Researcher: The target is a YlxP-like protein from Actinomycetes: MTGPTGRGRVHRDMWIGWIEFDYLLGDVHSLKQKRSVTKPLLAEIRRKFAVSAAEVDHLDLHRRAAIGVTAVSPDRAHLTELLDTVERFGADRPDIQLVATRRRQISSYDID

The starting nanobody, numbered sequentially, is: EVQLVESGGGLVRAGGSLRLSCAASLRSLSGYVNIVGWFRQDPGKEREFVAAIDWNAGYTSYPDSVKGRFTISKDNARNAVYLQMNNLKPEDTAVYYCAVLRLQSIGFGAKFYWGQGTQVTVSS

Modeller: Every structure and binding outcome here is a computed prediction, not a measurement.

Researcher: The first mutant is p.Ser30Pro, at a binder CDR1 position with no lasting target contact. What happens?

Modeller: It is predicted to improve binding and becomes the running best. Pro30 makes no lasting contact either, but binder Glu48 gains a salt bridge to target Arg12, while contacts with target Tyr109 and Glu20 go. Proline may help by stiffening the loop.

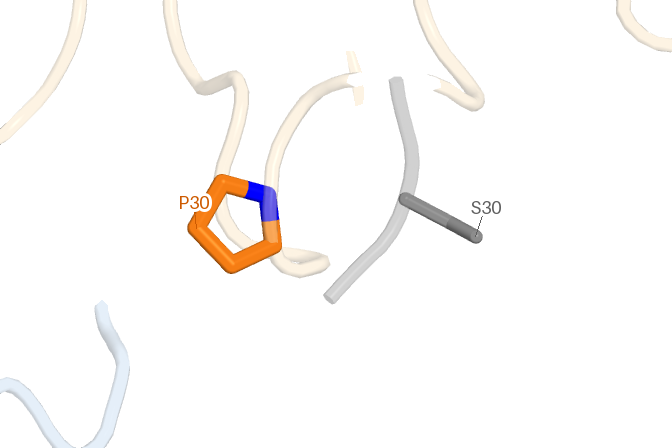
The p.Ser30Pro site, with the old side chain gray, the new one orange, and no target residues (otherwise blue) close enough to draw. These views use one predicted model apiece and draw its polar contacts as dashes; some don't hold up in repeat predictions, and the text doesn't count them.

Researcher: What about p.Asp54Glu + p.Ala57Leu + p.Ser61Asp + p.Leu103Ile? In CDR2, Asp54 hydrogen-bonds to target Ser52, Ala57 grazes target Val51, and Ser61 grazes target Val72 to Pro74. CDR3's Leu103 rests on target Thr70.

Modeller: The set is computed to be unfavorable. No reliable bound structure emerges, so no swap can be singled out.

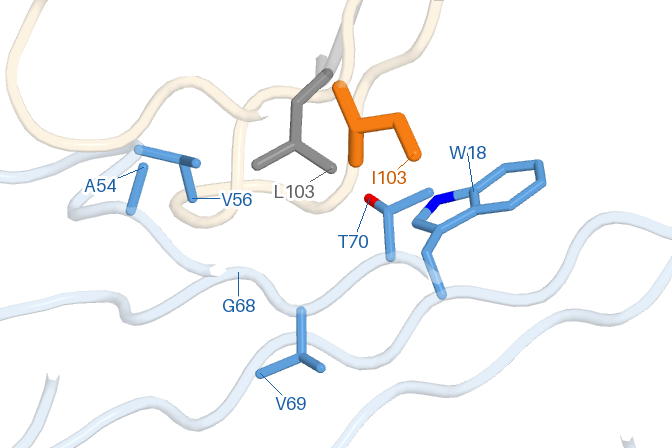
The p.Leu103Ile swap near target Trp18 and Thr70.

Researcher: And p.Ile106Leu? This CDR3 isoleucine lies against target Trp18, Glu20, Arg102 and Arg104, its backbone hydrogen-bonded to Glu20.

Modeller: Predicted binding is about unchanged, so Ile106 stays. Leucine packs against Arg102 and shifts the backbone bond to Arg104, suggesting that the site tolerates either shape.

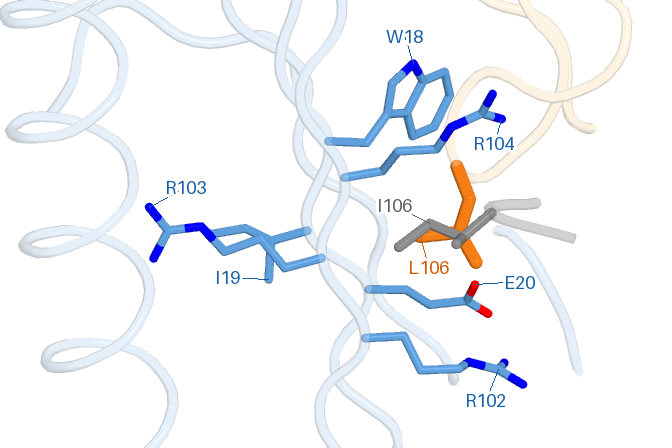
The p.Ile106Leu swap near target Trp18, Glu20, Arg102 and Arg104.

Researcher: How does p.Gly109Glu + p.Ala110Thr fare? In CDR3, Gly109 brushes target Trp18 and Ala110 packs against it.

Modeller: The pair is predicted to impair binding, and its placement is uncertain. Larger side chains may crowd the tryptophan.

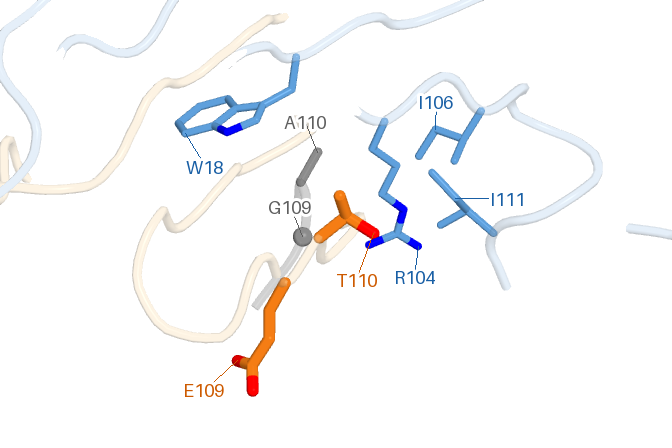
The p.Gly109Glu + p.Ala110Thr swaps near target Trp18 and Arg104.

Researcher: What does p.Asn34Ile do? This CDR1 asparagine has no persistent target contact.

Modeller: It is computed to be unfavorable, with no dependable docking. Contacts don't explain this, though asparagine might support the loop's shape.

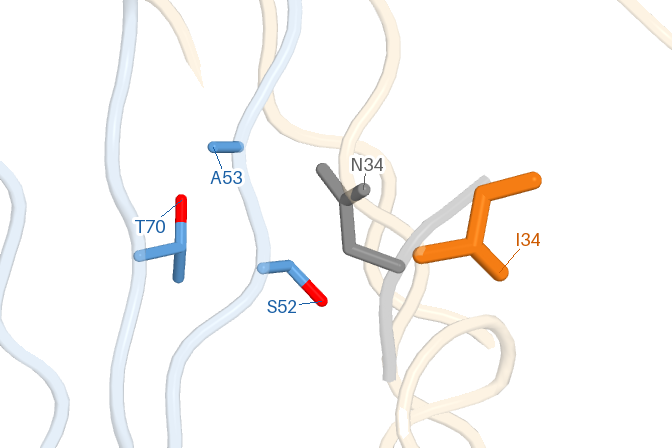
The p.Asn34Ile swap near target Ser52, Ala53 and Thr70.

Researcher: Consider p.Asn34Ser + p.Ala110Tyr + p.Lys111Trp. Asn34 lacks a steady partner, Ala110 meets target Trp18, and CDR3's Lys111 skims target Ile111.

Modeller: This mutant is predicted to impair binding and has no trustworthy pose. The aromatic rings may not fit, but losing Asn34 could also be responsible.

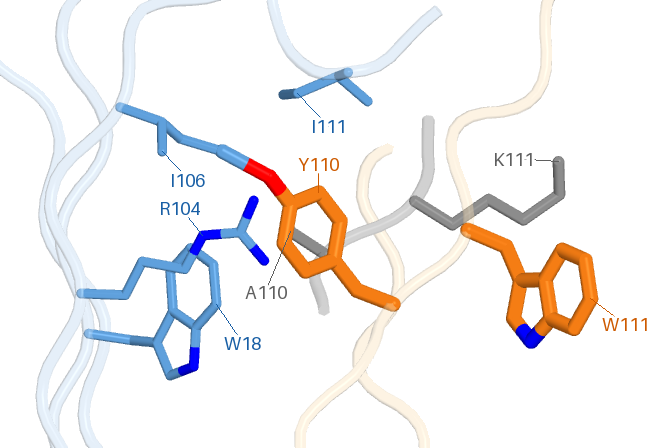
The p.Ala110Tyr + p.Lys111Trp swaps near target Trp18 and Ile111.

Researcher: What of p.Gly109Arg, at the glycine brushing target Trp18?

Modeller: It is computed to be neutral and isn't kept. Arginine only grazes target Trp18 and Arg104, while binder Ser105 and Phe108 gain contacts with target Arg102 and Arg103, respectively. There seems to be room for a long side chain here.

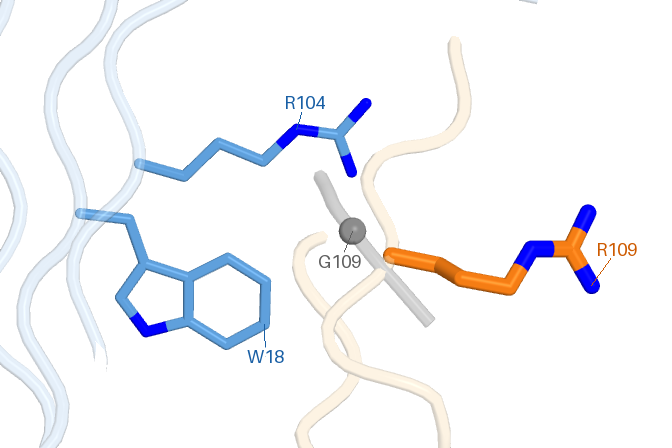
The p.Gly109Arg swap near target Trp18 and Arg104.

Researcher: Next is p.Ile35Asn + p.Tyr59Trp + p.Gln104Val. CDR1's Ile35 sits on target Val72, CDR2's Tyr59 on target Ala50 and Val51, and CDR3's Gln104 skims target Trp18.

Modeller: Together they are predicted to impair binding, leaving the docking unresolved. Polar asparagine may suit Val72 poorly, though that swap isn't isolated.

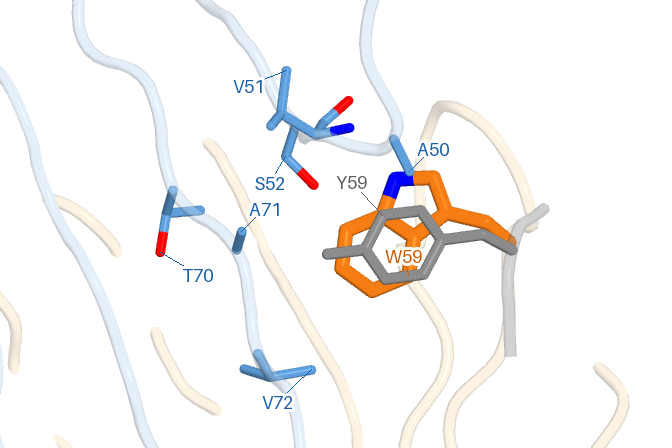
The p.Tyr59Trp swap near target Ala50, Val51 and Ser52.

Researcher: And p.Asp54Lys + p.Ser61Asn + p.Ile106Val + p.Phe112Lys? Asp54 bonds to target Ser52, Ser61 grazes target Val72, and Ile106 spans target Trp18 to Arg104. CDR3's Phe112 covers target Met14, Ser108 and Ile111.

Modeller: That is computed to be strongly unfavorable, with no credible pose. Putting a charge on the greasy Met14 and Ile111 patch is one plausible cause.

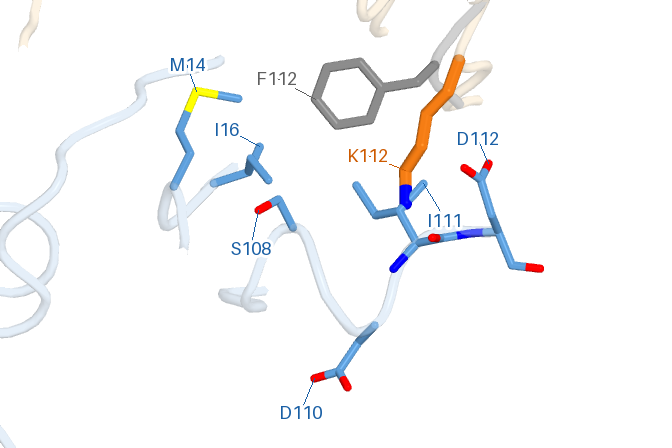
The p.Phe112Lys swap near target Met14, Ile16 and Ile111.

Researcher: What about p.Leu101Tyr, where a CDR3 leucine packs against target Ile16?

Modeller: Tyrosine is predicted to impair binding, and no clear arrangement emerges. Its rigid ring and hydroxyl probably fit this nonpolar spot less well than an aliphatic side chain.

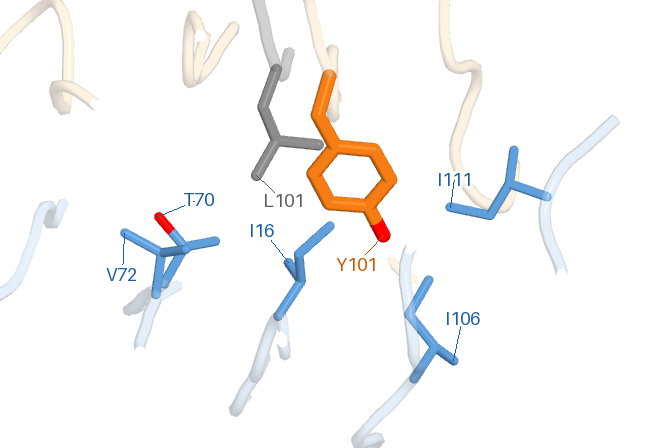
The p.Leu101Tyr swap near target Ile16, Thr70 and Val72.

Researcher: Take p.Ile35Lys + p.Gly107Ser + p.Ala110Gly + p.Lys111Pro. Ile35 meets target Val72 and Ala110 target Trp18. Gly107 and Lys111, both in CDR3, graze target Arg102 and Ile111, respectively.

Modeller: They are predicted to impair binding severely, without a reliable pose. Lysine may be buried against Val72, or the glycine and proline changes may reshape CDR3.

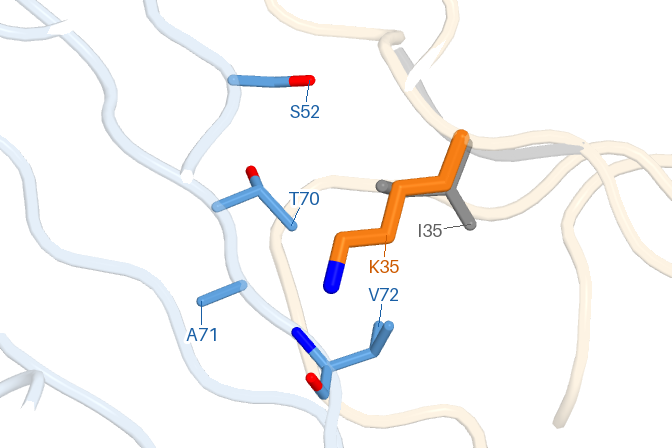
The p.Ile35Lys swap near target Thr70 and Val72.

Researcher: How about p.Asp54Arg + p.Ala57Ile + p.Ala110Val? Their present target neighbors are Ser52, Val51 (only lightly) and Trp18, respectively.

Modeller: The combination is computed to be unfavorable, and its docking is uncertain. Every swap adds bulk, so crowding is possible.

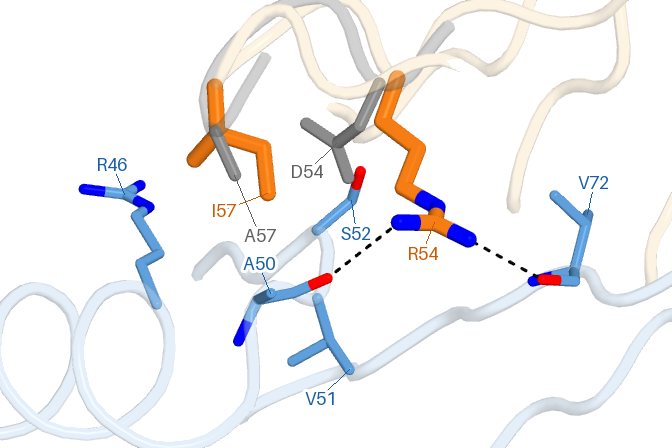
The p.Asp54Arg + p.Ala57Ile swaps near target Arg46, Val51 and Ser52.

Researcher: In CDR3, what does p.Ser105Trp + p.Ile106Arg + p.Phe112Ile do? Ser105 just reaches target Glu20, Ile106 lies on target Trp18, Glu20, Arg102 and Arg104, and Phe112 covers target Met14, Ser108 and Ile111.

Modeller: It is predicted to improve binding greatly and becomes the running best. Trp105 spreads over target Ser52 to Ala54, Val56 and Gly68 to Thr70. Arg106 has no stable partner, and Ile112 keeps only target Ile111. The broad indole ring probably covers strand surface that serine left bare, although the swaps share the credit.

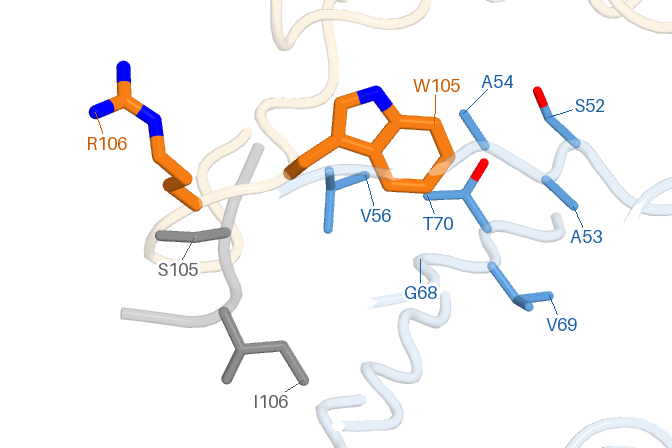
The p.Ser105Trp + p.Ile106Arg swaps near target Ser52, Val56, Gly68 and Thr70.

Researcher: Then p.Val33Thr + p.Asp54Glu + p.Leu101Val + p.Phe108Met? CDR1's Val33 packs against target Ser52, which Asp54 now only grazes. Leu101 meets target Met14 and Ile16, and CDR3's Phe108 covers target Trp18, Glu20 and Arg102 to Arg104.

Modeller: This is computed to be favorable, and all are carried forward. Thr33 brushes target Thr70, Glu54 hydrogen-bonds to Ser52, Val101 adds target Ile111, and Met108 keeps phenylalanine's partners except Glu20. Glutamate's reach may help, but it also appeared in an unfavorable mutant, so context seems to matter.

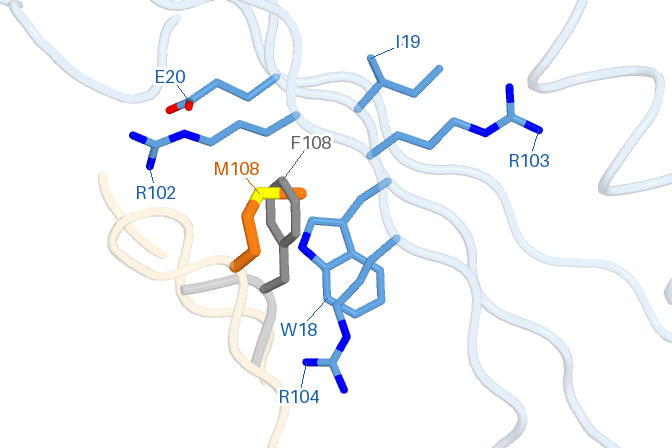
The p.Phe108Met swap near target Trp18 and Arg102 to Arg104.

Researcher: What about p.Tyr59Val + p.Gly107Asp? Tyr59 lies along target Ala50 to Ser52, and Gly107 has no lasting contact.

Modeller: The pair is predicted to improve binding and joins the running best. Val59 only skims that stretch, Asp107 brushes target Arg102, and binder Arg106 gains a backbone hydrogen bond to Arg102. A negative charge may suit this arginine-rich strand, though no salt bridge appears.

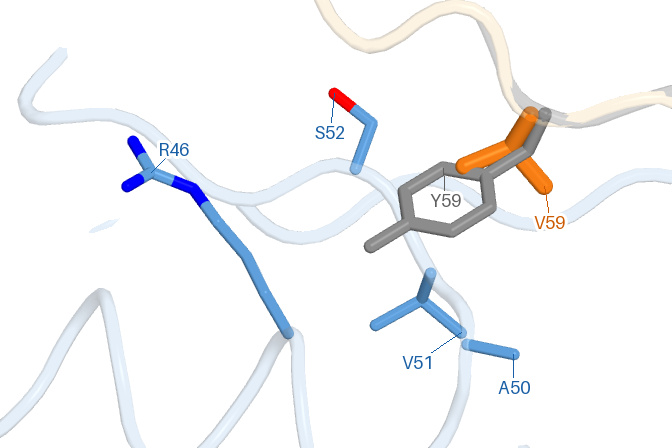
The p.Tyr59Val swap near target Ala50, Val51 and Ser52.

Researcher: And p.Pro30Ile + p.Ala52Trp + p.Arg106Tyr? Pro30 now rests on target Leu59, CDR2's Ala52 grazes target Met14 and Val72, and Arg106's backbone bonds to target Arg102.

Modeller: These are computed to be highly unfavorable. Ile30 and Tyr106 preserve those contacts, and Trp52 presses against Met14 and Val72. However, binder Ser61 and Pro63 lose target Val72 and Pro74, so the ring may wedge that edge open.

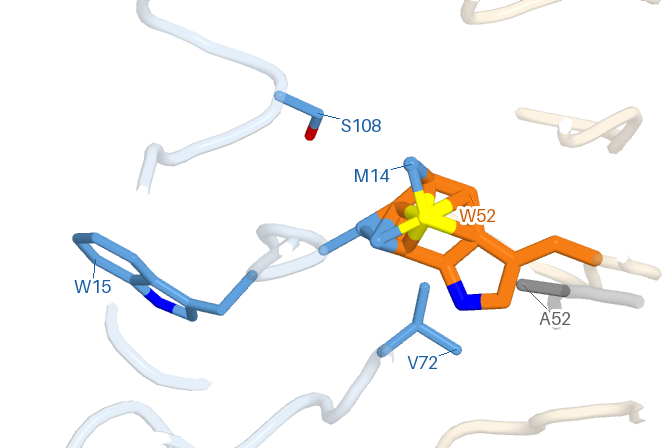
The p.Ala52Trp swap near target Met14 and Val72.

Researcher: Consider p.Ser61Asn + p.Trp105Phe + p.Met108Ser. Ser61 now hydrogen-bonds to target Val72's backbone, Trp105 covers target Trp18 to Glu20, Val56 and Gly68, and Met108 lies on target Trp18 and Arg102 to Arg104.

Modeller: The mutant is predicted to impair binding. Asn61 keeps the bond and Phe105 much of the packing, but Ser108 retains only a backbone bond to Arg104. Binder Ala110 also leaves Trp18, so poorer coverage of that ring is a likely contributor.

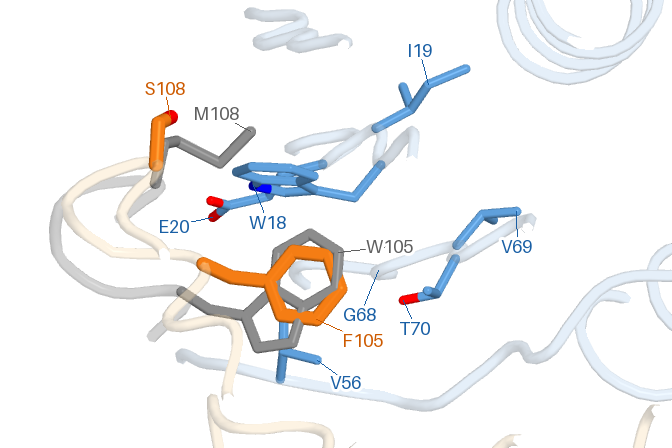
The p.Trp105Phe + p.Met108Ser swaps near target Trp18, Glu20 and Val56.

Researcher: How does p.Gly31Phe + p.Ala57Asp + p.Val59Leu + p.Leu103Pro fare? CDR1's Gly31 grazes target Val56, Ala57 meets target Ser52, and Val59 skims target Ala50 to Ser52. Leu103 packs against target Ile16, Trp18 and Thr70.

Modeller: It is computed to be unfavorable. Asp57 gains a salt bridge to target Arg46 and hydrogen bonds to target Ser52 and Ala53, and Leu59 packs more closely. But Phe31 finds no partner, and Pro103 keeps only Trp18. Lost central packing may outweigh the polar gains.

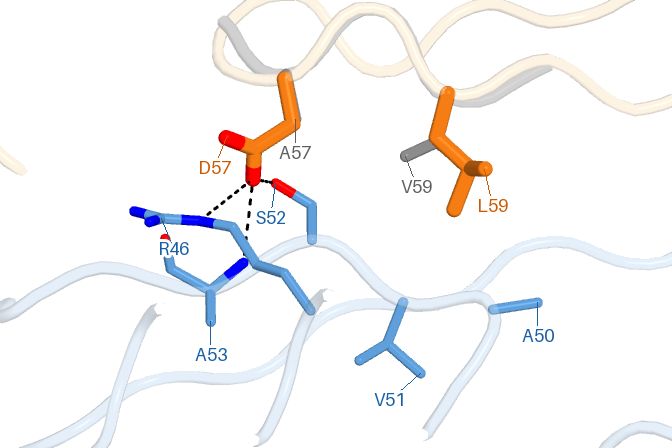
The p.Ala57Asp + p.Val59Leu swaps near target Arg46, Ala50 and Ser52.

Researcher: What about p.Glu54Pro + p.Ile112Met? Glu54 hydrogen-bonds to target Ser52, and Ile112 touches target Ile111.

Modeller: They are predicted to impair binding. Pro54 packs against target Ser52 and Val72, and Met112 adds target Ser108. Yet proline cannot keep the Ser52 bond, and binder Ser61 loses its bond to Val72, which may explain the decline.

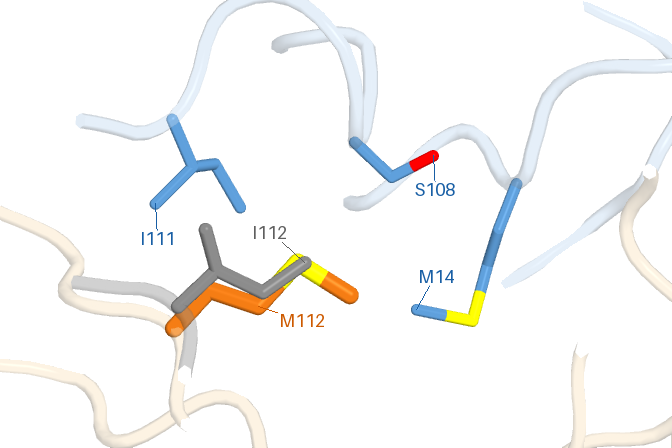
The p.Ile112Met swap near target Met14, Ser108 and Ile111.

Researcher: Which design is best overall?

Modeller: The one completed by p.Tyr59Val + p.Gly107Asp. It has a confidently modelled interface and is predicted to bind far better than the start: EVQLVESGGGLVRAGGSLRLSCAASLRSLPGYTNIVGWFRQDPGKEREFVAAIEWNAGVTSYPDSVKGRFTISKDNARNAVYLQMNNLKPEDTAVYYCAVVRLQWRDMGAKIYWGQGTQVTVSS

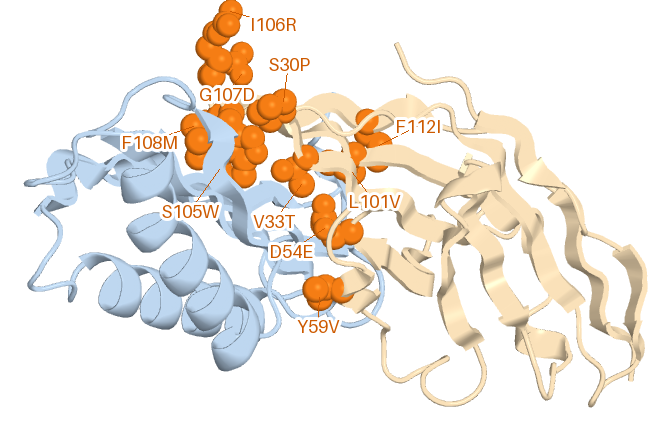
The final complex, with the target pale blue, the binder pale orange and side chains that differ from the start as orange spheres.

Researcher: What does this target want from a binder?

Modeller: The predictions favor nonpolar coverage of its strands, especially around target Trp18. That ring is met by a large aromatic at binder position 105, which also reaches target Val56 and Gly68, along with Leu103, a long hydrophobic side chain at 108 and a small alanine at 110. Aliphatic side chains at binder 35, 101 and 112 suit the patch formed by target Met14, Ile16, Val72 and Ile111.

Around this core, the predictions favor hydrogen bonds from binder Glu54 to target Ser52, from binder Ser61 to target Val72's backbone, and from the CDR3 backbone to target Arg102 and Arg104. Proline at binder 30 is favored, as is keeping binder Asn34.

They argue against tyrosine at binder 101. Less certainly, because these swaps came in groups, they disfavor polar or charged residues at 35, lysine at 112, bulk at 52 or 110, proline at 54 or 103, and serine at 108.